The target is bacterial 50S ribosomal protein L30.

Target sequence: MTKTTTGKGMGKMVRVTQVRSAIGGTTRQRESLRGLGLRRIGASAIVQDNPANRGLIRRVQHLLAVEE

Starting antibody Fv, with heavy and light chains each numbered sequentially: VH: QVQLQQSGAELVKPGASVKLSCTPSGFSLTFLIIQWVKQRPEQGLEWIGRINLSNGYTKYDPKFQGKATITADTSSNTAYLQLSSLTSEDTAVYYCASKALLLGGDDDKQYWGQGTTVTVSS VL: DIEMTQSPSSLGVSVGEKVTMSCKSSQNLLDEKNKISGLAWYQQKPGQSPKLLIYWASIRDSGVPDRFTGTGSGTDFTLTISSVKAEDLAVYYCQQHYSNPRTFGAGTKLELK

Backbone model:
Amino acid sequence: MTKTTTGKGMGKMVRVTQVRSAIGGTTRQRESLRGLGLRRIGASAIVQDNPANRGLIRRVQHLLAVEE
Amino acid sequence: QVQLQQSGAELVKPGASVKLSCTPSGFSLTFLIIQWVKQRPEQGLEWIGRINLSNGYTKYDPKFQGKATITADTSSNTAYLQLSSLTSEDTAVYYCASKALLLGGDDDKQYWGQGTTVTVSS
Amino acid sequence: DIEMTQSPSSLGVSVGEKVTMSCKSSQNLLDEKNKISGLAWYQQKPGQSPKLLIYWASIRDSGVPDRFTGTGSGTDFTLTISSVKAEDLAVYYCQQHYSNPRTFGAGTKLELK
């Protein structure tokens, strides 16, 4: 999924890093990781802090480190 | 309302250990990150590390590995910084800080505790 | 570790003046995919905790007055205060949040002339 590139100062961004395996997770959890652009442990992405991305993060928060 | 309350000042002997606390209120624990920062007298800021309270994941500055241990107790909503083998170099103010990411609220800003002064007498 | 260098170390100003201060990193802080740089600015007044002003180089934290502006990208960054107020007298620190460990500059002290 293509991430929206933010212009300067246009929106809040958060960094998410996958720190635990998705093995044994649900299809919804794996799809949420894919929606965040995360494919494996150690993968990192910067995403907009918007309701859609908050939903994705909430579903897999036990697998993530969320940073500024 | 969001607060970070830190434990009181510590006067300790060299070689001892101390455990500092930081208790946030008004935060969702599933989204809360607690960072610890050291400031020696008349000096700048040093990042010690952080903990993600939703899963216990930690990161440390390598300079503080073996010195600092960051933990949390979700039953009390408290983060801790333990400092071991104290020396005069550990005399500093220690701050905790957090940003309430993903609360979706109007007050999405970074909060800092008031600081805890640790004095190592020698 | 990414080293952060701030200049000047101190700066004398009068209320109402425009002020700029510099922060340079030893490594590129630009996230190429998102075109944003992991650089923050903090304010610390005497006897107080630090306060986040700006992150991602140019985004003001909630409640920060718009007289504070962050600019720059990559390795060179500037904090500008468009019209200094008495309450702005503080030490200003830059911090990279591009990678761990996070690292701070040594600070720029803003003093009254």

All structures and binding effects described here are computed predictions, and none has been measured.

## Round 1: Heavy 33

Problem: Heavy I33, in CDR-H1, packs against V66 on a target strand. What does the replacement I33A do?

Solution: It is predicted to strengthen binding and becomes the running best. Alanine only grazes V66, while heavy N55 gains a hydrogen bond to the backbone of target H62. A smaller side chain may let the neighboring loop settle closer.

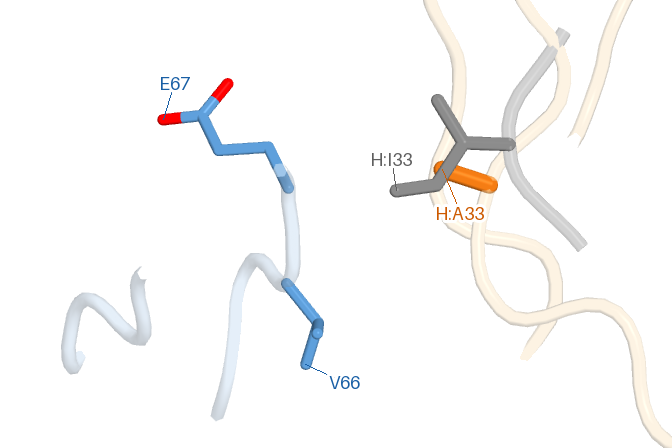
Heavy I33A beside target V66 and E67, with the old side chain gray, the new one orange and target residues blue. Throughout, dashed lines are the polar contacts of just the one model drawn; the text follows the consensus of the predictions, so the two can differ.

## Round 2: Across both chains

Problem: Heavy T30 brushes target Q61, heavy N52 hydrogen-bonds to the backbone of target L64 and packs on A65, and light K35 has no stable contact. How does heavy T30I + heavy N52S + light K35G fare?

Solution: Predicted binding is about the same, so the running best stands. I30 packs on target R58, S52 keeps only faint contacts, and G35 makes no stable contact. Heavy D108 loses its salt bridge to target K12. Gains and losses may cancel.

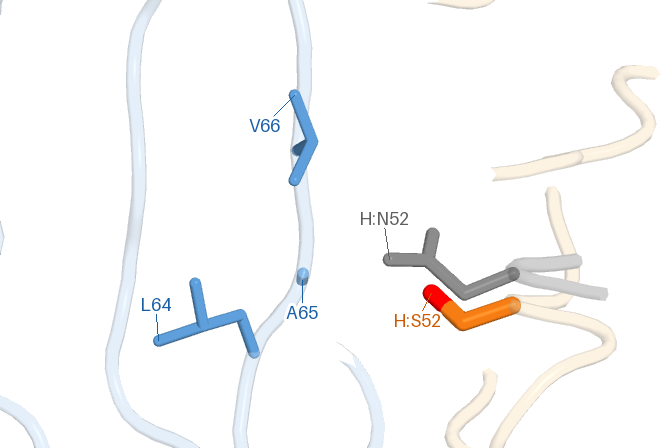
Heavy N52S near target L64, A65 and V66.

## Round 3: Larger hydrophobic side chains

Problem: Heavy N55 hydrogen-bonds to the target backbone at Q61, H62 and L64. Heavy L103 grazes target R54, and light I36 packs on target M13 and I46. What follows from heavy N55F + heavy L103M + light I36F?

Solution: The modelled interface deteriorates sharply, and the set is dropped. No reliable binding pose emerges. The aromatic rings may be too bulky, but no single replacement can be blamed.

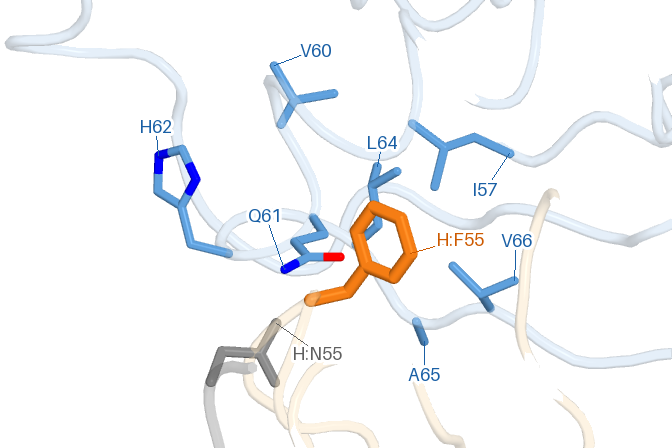
Heavy N55F, laid onto the earlier design's pose, near target Q61, H62 and L64.

## Round 4: Proline in CDR-H2

Problem: Heavy N55 also packs on target H62, alongside its hydrogen bonds. What happens with N55P alone?

Solution: The score hardly moves, and asparagine stays. Proline packs on target V19, R20 and L64, and its backbone hydrogen-bonds to R20. Heavy F31 gains packing on target Q61 and V66. These contacts apparently compensate for the missing amide.

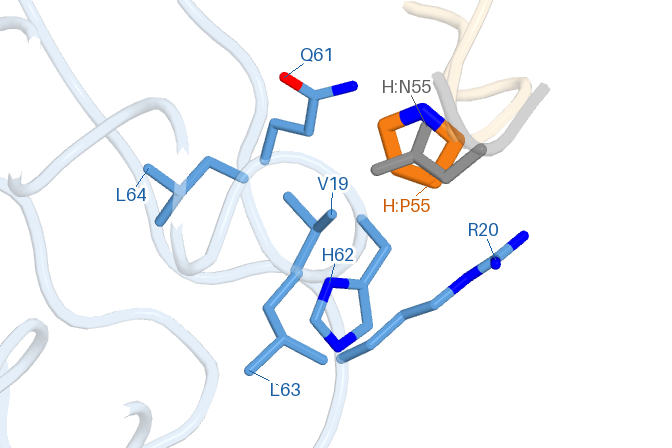
Heavy N55P among target V19, R20, Q61, H62, L63 and L64.

## Round 5: Across the heavy loops

Problem: Heavy D108, in CDR-H3, forms a salt bridge with target K12 but sits near the like-charged D49. Heavy T30 still brushes target Q61, and heavy N52 holds L64 and A65. What comes of heavy T30I + N52S + D108S?

Solution: The combination is expected to enhance affinity, and all three replacements enter the running best. I30 packs against target helix residues R54, I57 and R58, S52 makes only light contact, and S108 hydrogen-bonds to target D49. Heavy L32 gains packing on target E67 and E68, and heavy A33 forms a backbone-to-backbone hydrogen bond with V66.

The first two replacements brought no net gain in round 2. That points to D108S, at least in this company, probably because it turns a repulsion into a hydrogen bond.

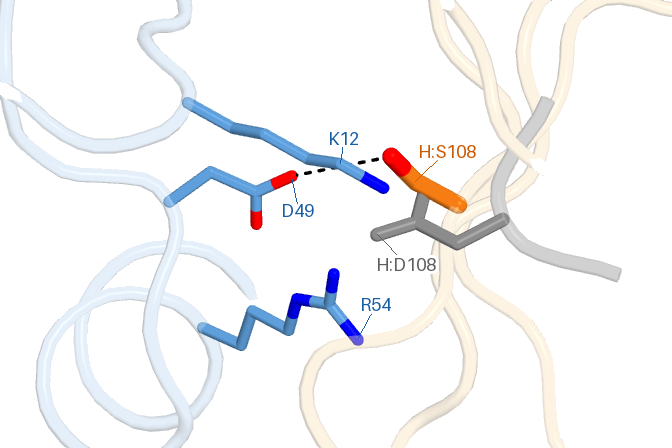
Heavy D108S with target K12, D49 and R54.

## Round 6: Revisiting small residues

Problem: Heavy A33 pairs with the backbone of target V66, heavy S52 skims L64 through V66, and heavy S108 hydrogen-bonds to target D49. How does heavy A33L + S52H + S108T compare?

Solution: It is far inferior by the score and is discarded. H52 packs on target A65 and V66, and T108 still bonds to D49. However, L33 loses the backbone pairing, and heavy L32 leaves target E67 and E68. Extra bulk may push CDR-H1 off the strand, echoing round 1, though the three effects cannot be separated.

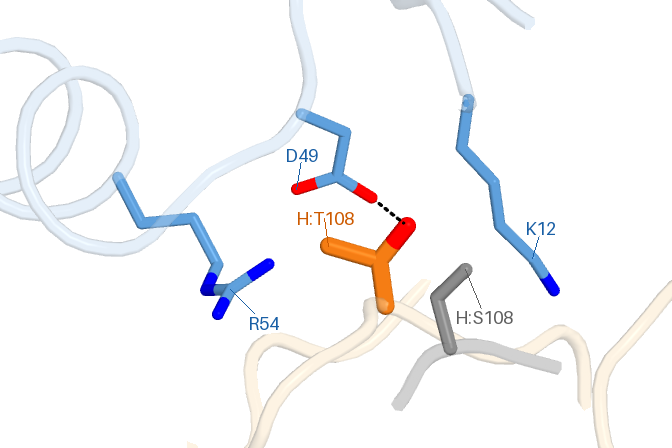
Heavy S108T with target K12, D49 and R54.

## Round 7: Heavy 110

Problem: Heavy Q110 hydrogen-bonds to E68, the target's last residue. What is the effect of Q110R?

Solution: It is predicted to weaken binding, so glutamine stays. Arginine packs on E68 without forming a salt bridge, and the hydrogen bond disappears. Despite gains elsewhere, heavy L32 loses its hold on target E67 and E68, and heavy A33 its bond to V66. Fit seems to matter more here than opposite charge.

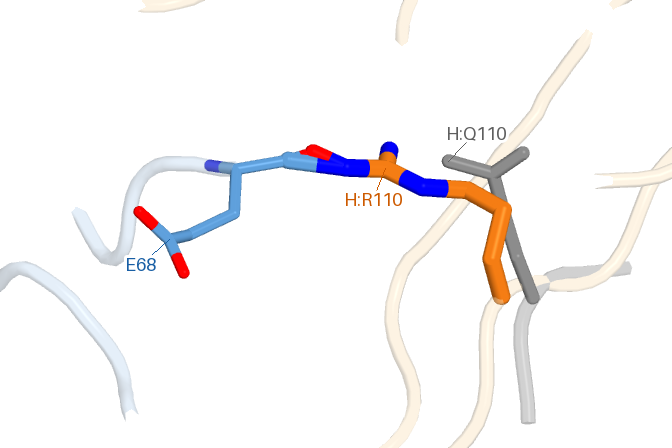
Heavy Q110R beside target E68.

## Round 8: Heavy 57

Problem: Heavy Y57, in CDR-H2, packs on V19 in a target loop. How does Y57D perform?

Solution: The modelled interface improves, making this the running best. Aspartate still packs on V19. Light Y98 regains a backbone hydrogen bond to target R15, and light N100 gains a hydrogen bond to E67. Removing the ring may help the light chain settle, although the local contact alone does not explain the gain.

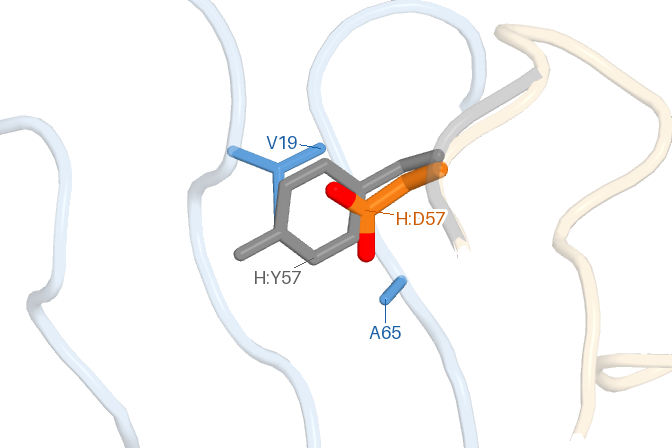
Heavy Y57D near target V19 and A65.

## Round 9: Light 35

Problem: Light K35, in CDR-L1, has no lasting contact with the target. What does K35G do by itself?

Solution: Predicted affinity is essentially unchanged, and the replacement is not kept. Glycine makes no stable contact either, so this side chain probably contributes little.

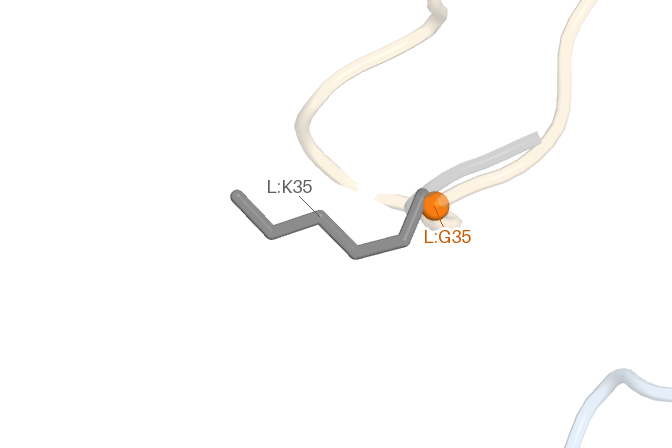
Light K35G, with no target residue close enough to draw.

## Round 10: Heavy 99 and the light loops

Problem: Heavy K99 packs on target E68. Light N34 grazes target M13 and I46, and light I59 grazes G11 and K12. What results from heavy K99N + light N34M + light I59Q?

Solution: The set is predicted to diminish binding greatly and is rejected. N99 still packs on E68, M34 packs on M13 and I46, and Q59 stays peripheral. Yet heavy I30 loses target R54 and I57, and heavy L32 loses E67. Loosening CDR-H1 may outweigh the new packing, but which replacement causes it is unclear.

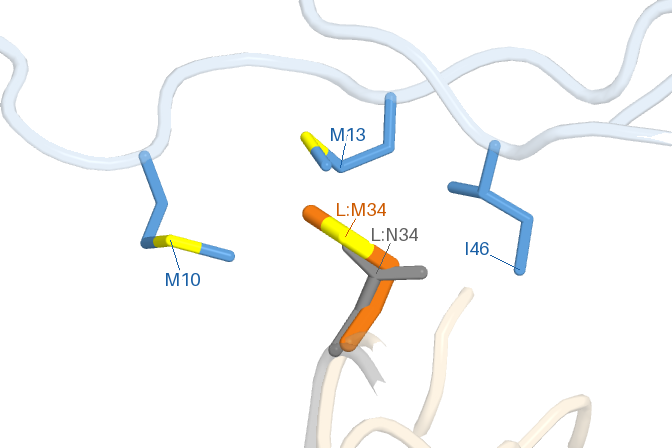
Light N34M near target M10, M13 and I46.

## Round 11: CDR-H2 and CDR-L3

Problem: Heavy S54 hydrogen-bonds to the backbone of target Q61, and heavy G56 brushes R20. Light R102 forms a salt bridge with target E67 while lying near the like-charged R15. What about heavy S54T + heavy G56Y + light R102S?

Solution: The variant is expected to reduce affinity severely, leaving the running best in place. The model finds no dependable pose. A crowded CDR-H2 turn and the loss of the E67 salt bridge are both plausible causes.

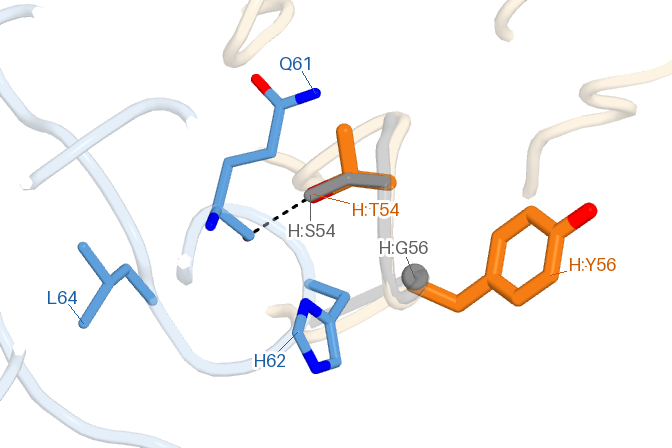
Heavy S54T and G56Y near target Q61, H62 and L64.

## Round 12: Light 59

Problem: Light I59, in CDR-L2, sits at the fringe of target G11 and K12. How does I59L fare?

Solution: The two score about level, and isoleucine stays. Leucine packs on target M10, but heavy I30 loses target R54 and heavy S108 loses its bond to D49. The trade appears even.

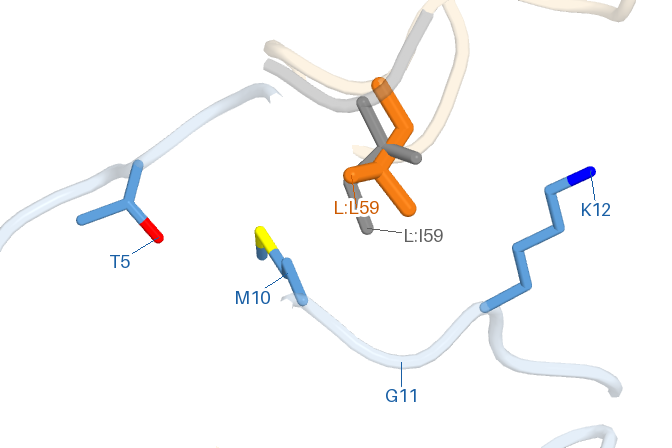
Light I59L near target T5, M10, G11 and K12.

## Round 13: Light 36

Problem: Light I36 packs on target M13. What does the shorter side chain of I36V do?

Solution: Modelled binding holds steady, and the running best is unchanged. Valine packs on M13 too, suggesting that either branched hydrophobic residue is enough.

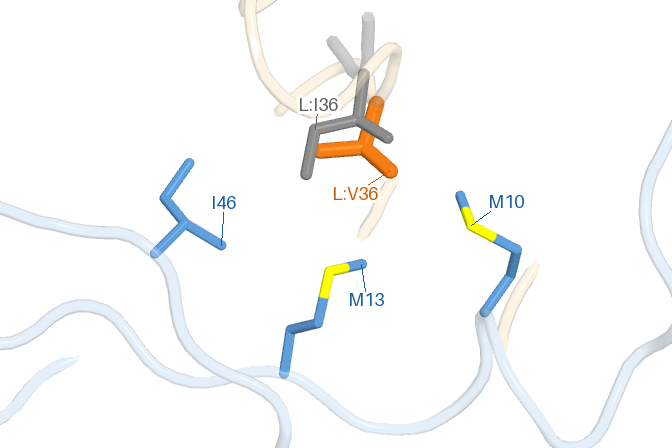
Light I36V near target M10, M13 and I46.

## Round 14: Heavy 108

Problem: Heavy S108 now hydrogen-bonds to both target K12 and D49. What happens with S108P?

Solution: Predicted binding weakens drastically, so serine is retained. Proline merely packs on K12. It has neither a hydroxyl nor a backbone NH to donate a hydrogen bond, and its ring may also distort CDR-H3.

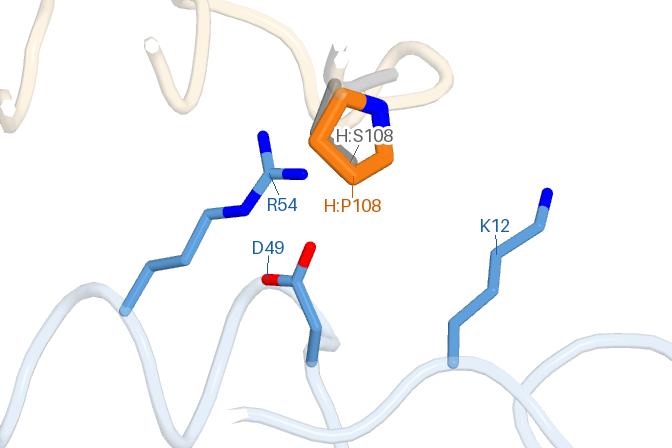
Heavy S108P with target K12, D49 and R54.

## Round 15: A framework position

Problem: Light Y55, just before CDR-L2, packs on target K12. What follows from Y55T?

Solution: The score shows no real difference, and tyrosine stays. Threonine leaves K12 and only brushes target E68. New salt bridges, from light D61 to K12 and from heavy K99 to E68, may make up for the lost ring.

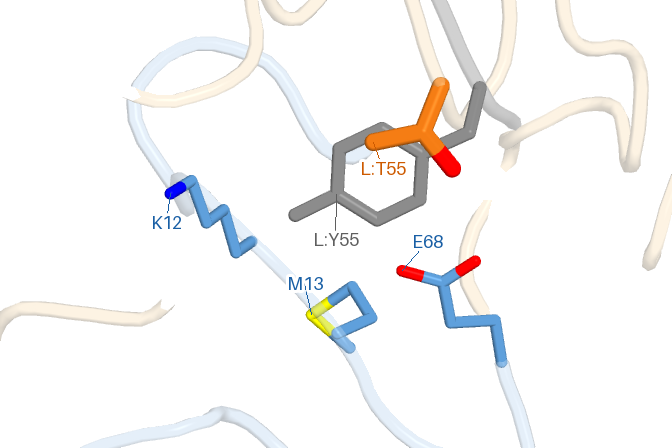
Light Y55T near target K12, M13 and E68.

## Round 16: CDR-H3 and CDR-L1

Problem: The backbone of heavy G105 hydrogen-bonds to target R54. Light N34 grazes target M13 and I46, and light I36 packs on M13. How does heavy G105L + light N34V + light I36M compare?

Solution: It is much inferior by the score and is set aside. No pose is predicted with confidence. Leucine may forbid a loop shape that glycine allows, but the light-chain replacements could equally be responsible.

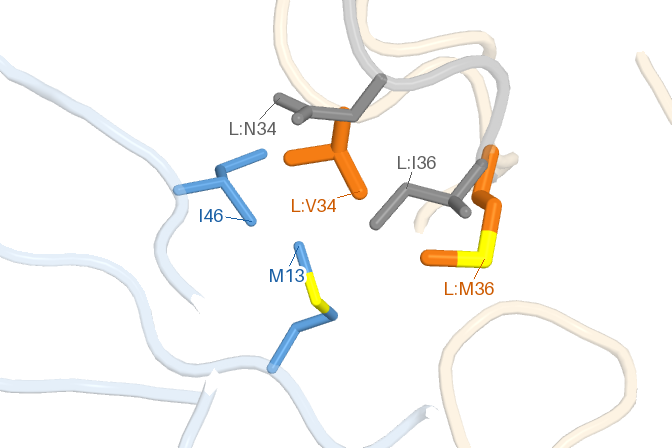
Light N34V and I36M, laid onto the earlier design's pose, near target M13 and I46.

## Round 17: Three charged residues

Problem: Heavy L101 packs on target D49 and R54, heavy Q110 hydrogen-bonds to E68, and light Y55 packs on K12. What does heavy L101E + heavy Q110R + light Y55K do?

Solution: The modelled interface deteriorates badly, and the set is not adopted. The pose shifts, E101 lands on target I46, and neither R110 nor K55 keeps a stable contact. Heavy I30 and L32 lose packing too. Q110R was already unfavorable alone, and placing like charges near target D49 and K12 may add to the damage.

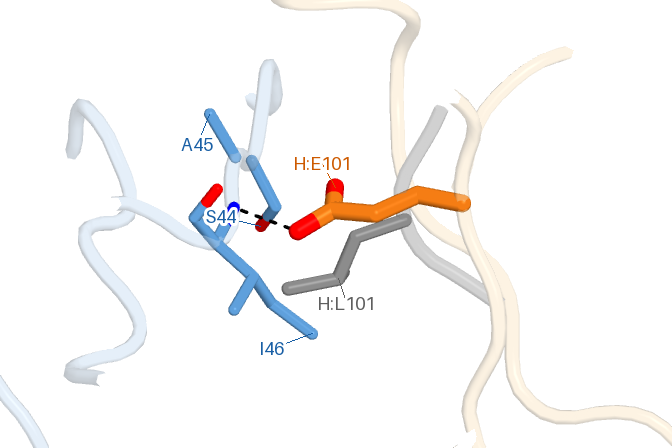
Heavy L101E, with the old binder laid onto the new pose, near target S44, A45 and I46.

## What the target wants

The best design is the one from round 8, carrying heavy T30I + I33A + N52S + Y57D + D108S and an unchanged light chain. It is far superior to the start by the score, with a confidently predicted interface.

Final sequence: VH: QVQLQQSGAELVKPGASVKLSCTPSGFSLIFLAIQWVKQRPEQGLEWIGRISLSNGDTKYDPKFQGKATITADTSSNTAYLQLSSLTSEDTAVYYCASKALLLGGDDSKQYWGQGTTVTVSS VL: DIEMTQSPSSLGVSVGEKVTMSCKSSQNLLDEKNKISGLAWYQQKPGQSPKLLIYWASIRDSGVPDRFTGTGSGTDFTLTISSVKAEDLAVYYCQQHYSNPRTFGAGTKLELK

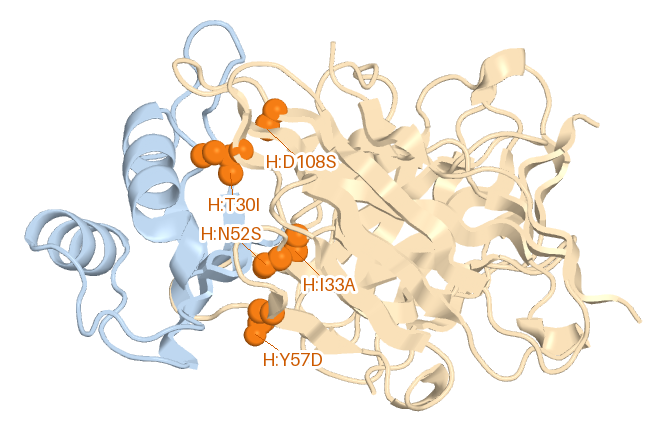
The final complex, with the target pale blue, the binder pale orange and side chains that differ from the start as orange spheres.

The predictions favor a CDR-H1 that lies close to the target. Hydrophobic heavy I30 rests on the helix at R54, I57 and R58, heavy L32 covers V66 through E68, and a small residue at heavy 33 pairs with the V66 backbone. In CDR-H2, the best design has serine at 52, S54 and N55 bonding to the target backbone, and aspartate rather than tyrosine at 57.

In CDR-H3, they favor a small, neutral hydrogen-bonding residue at heavy 108, between target K12 and D49, and glutamine over arginine at heavy 110. The loop's backbone also binds target R54. Heavy R50 and light R102 supply positive charge for target E67, while light W56 and isoleucine or valine at light 36 cover target M13. Light 35, 55 and 59 tolerate some change.

The clearest things to avoid are proline at heavy 108 and arginine at heavy 110. Added bulk at heavy 33, 52, 55, 56 or 105 also looks risky, although that evidence comes mostly from combined replacements.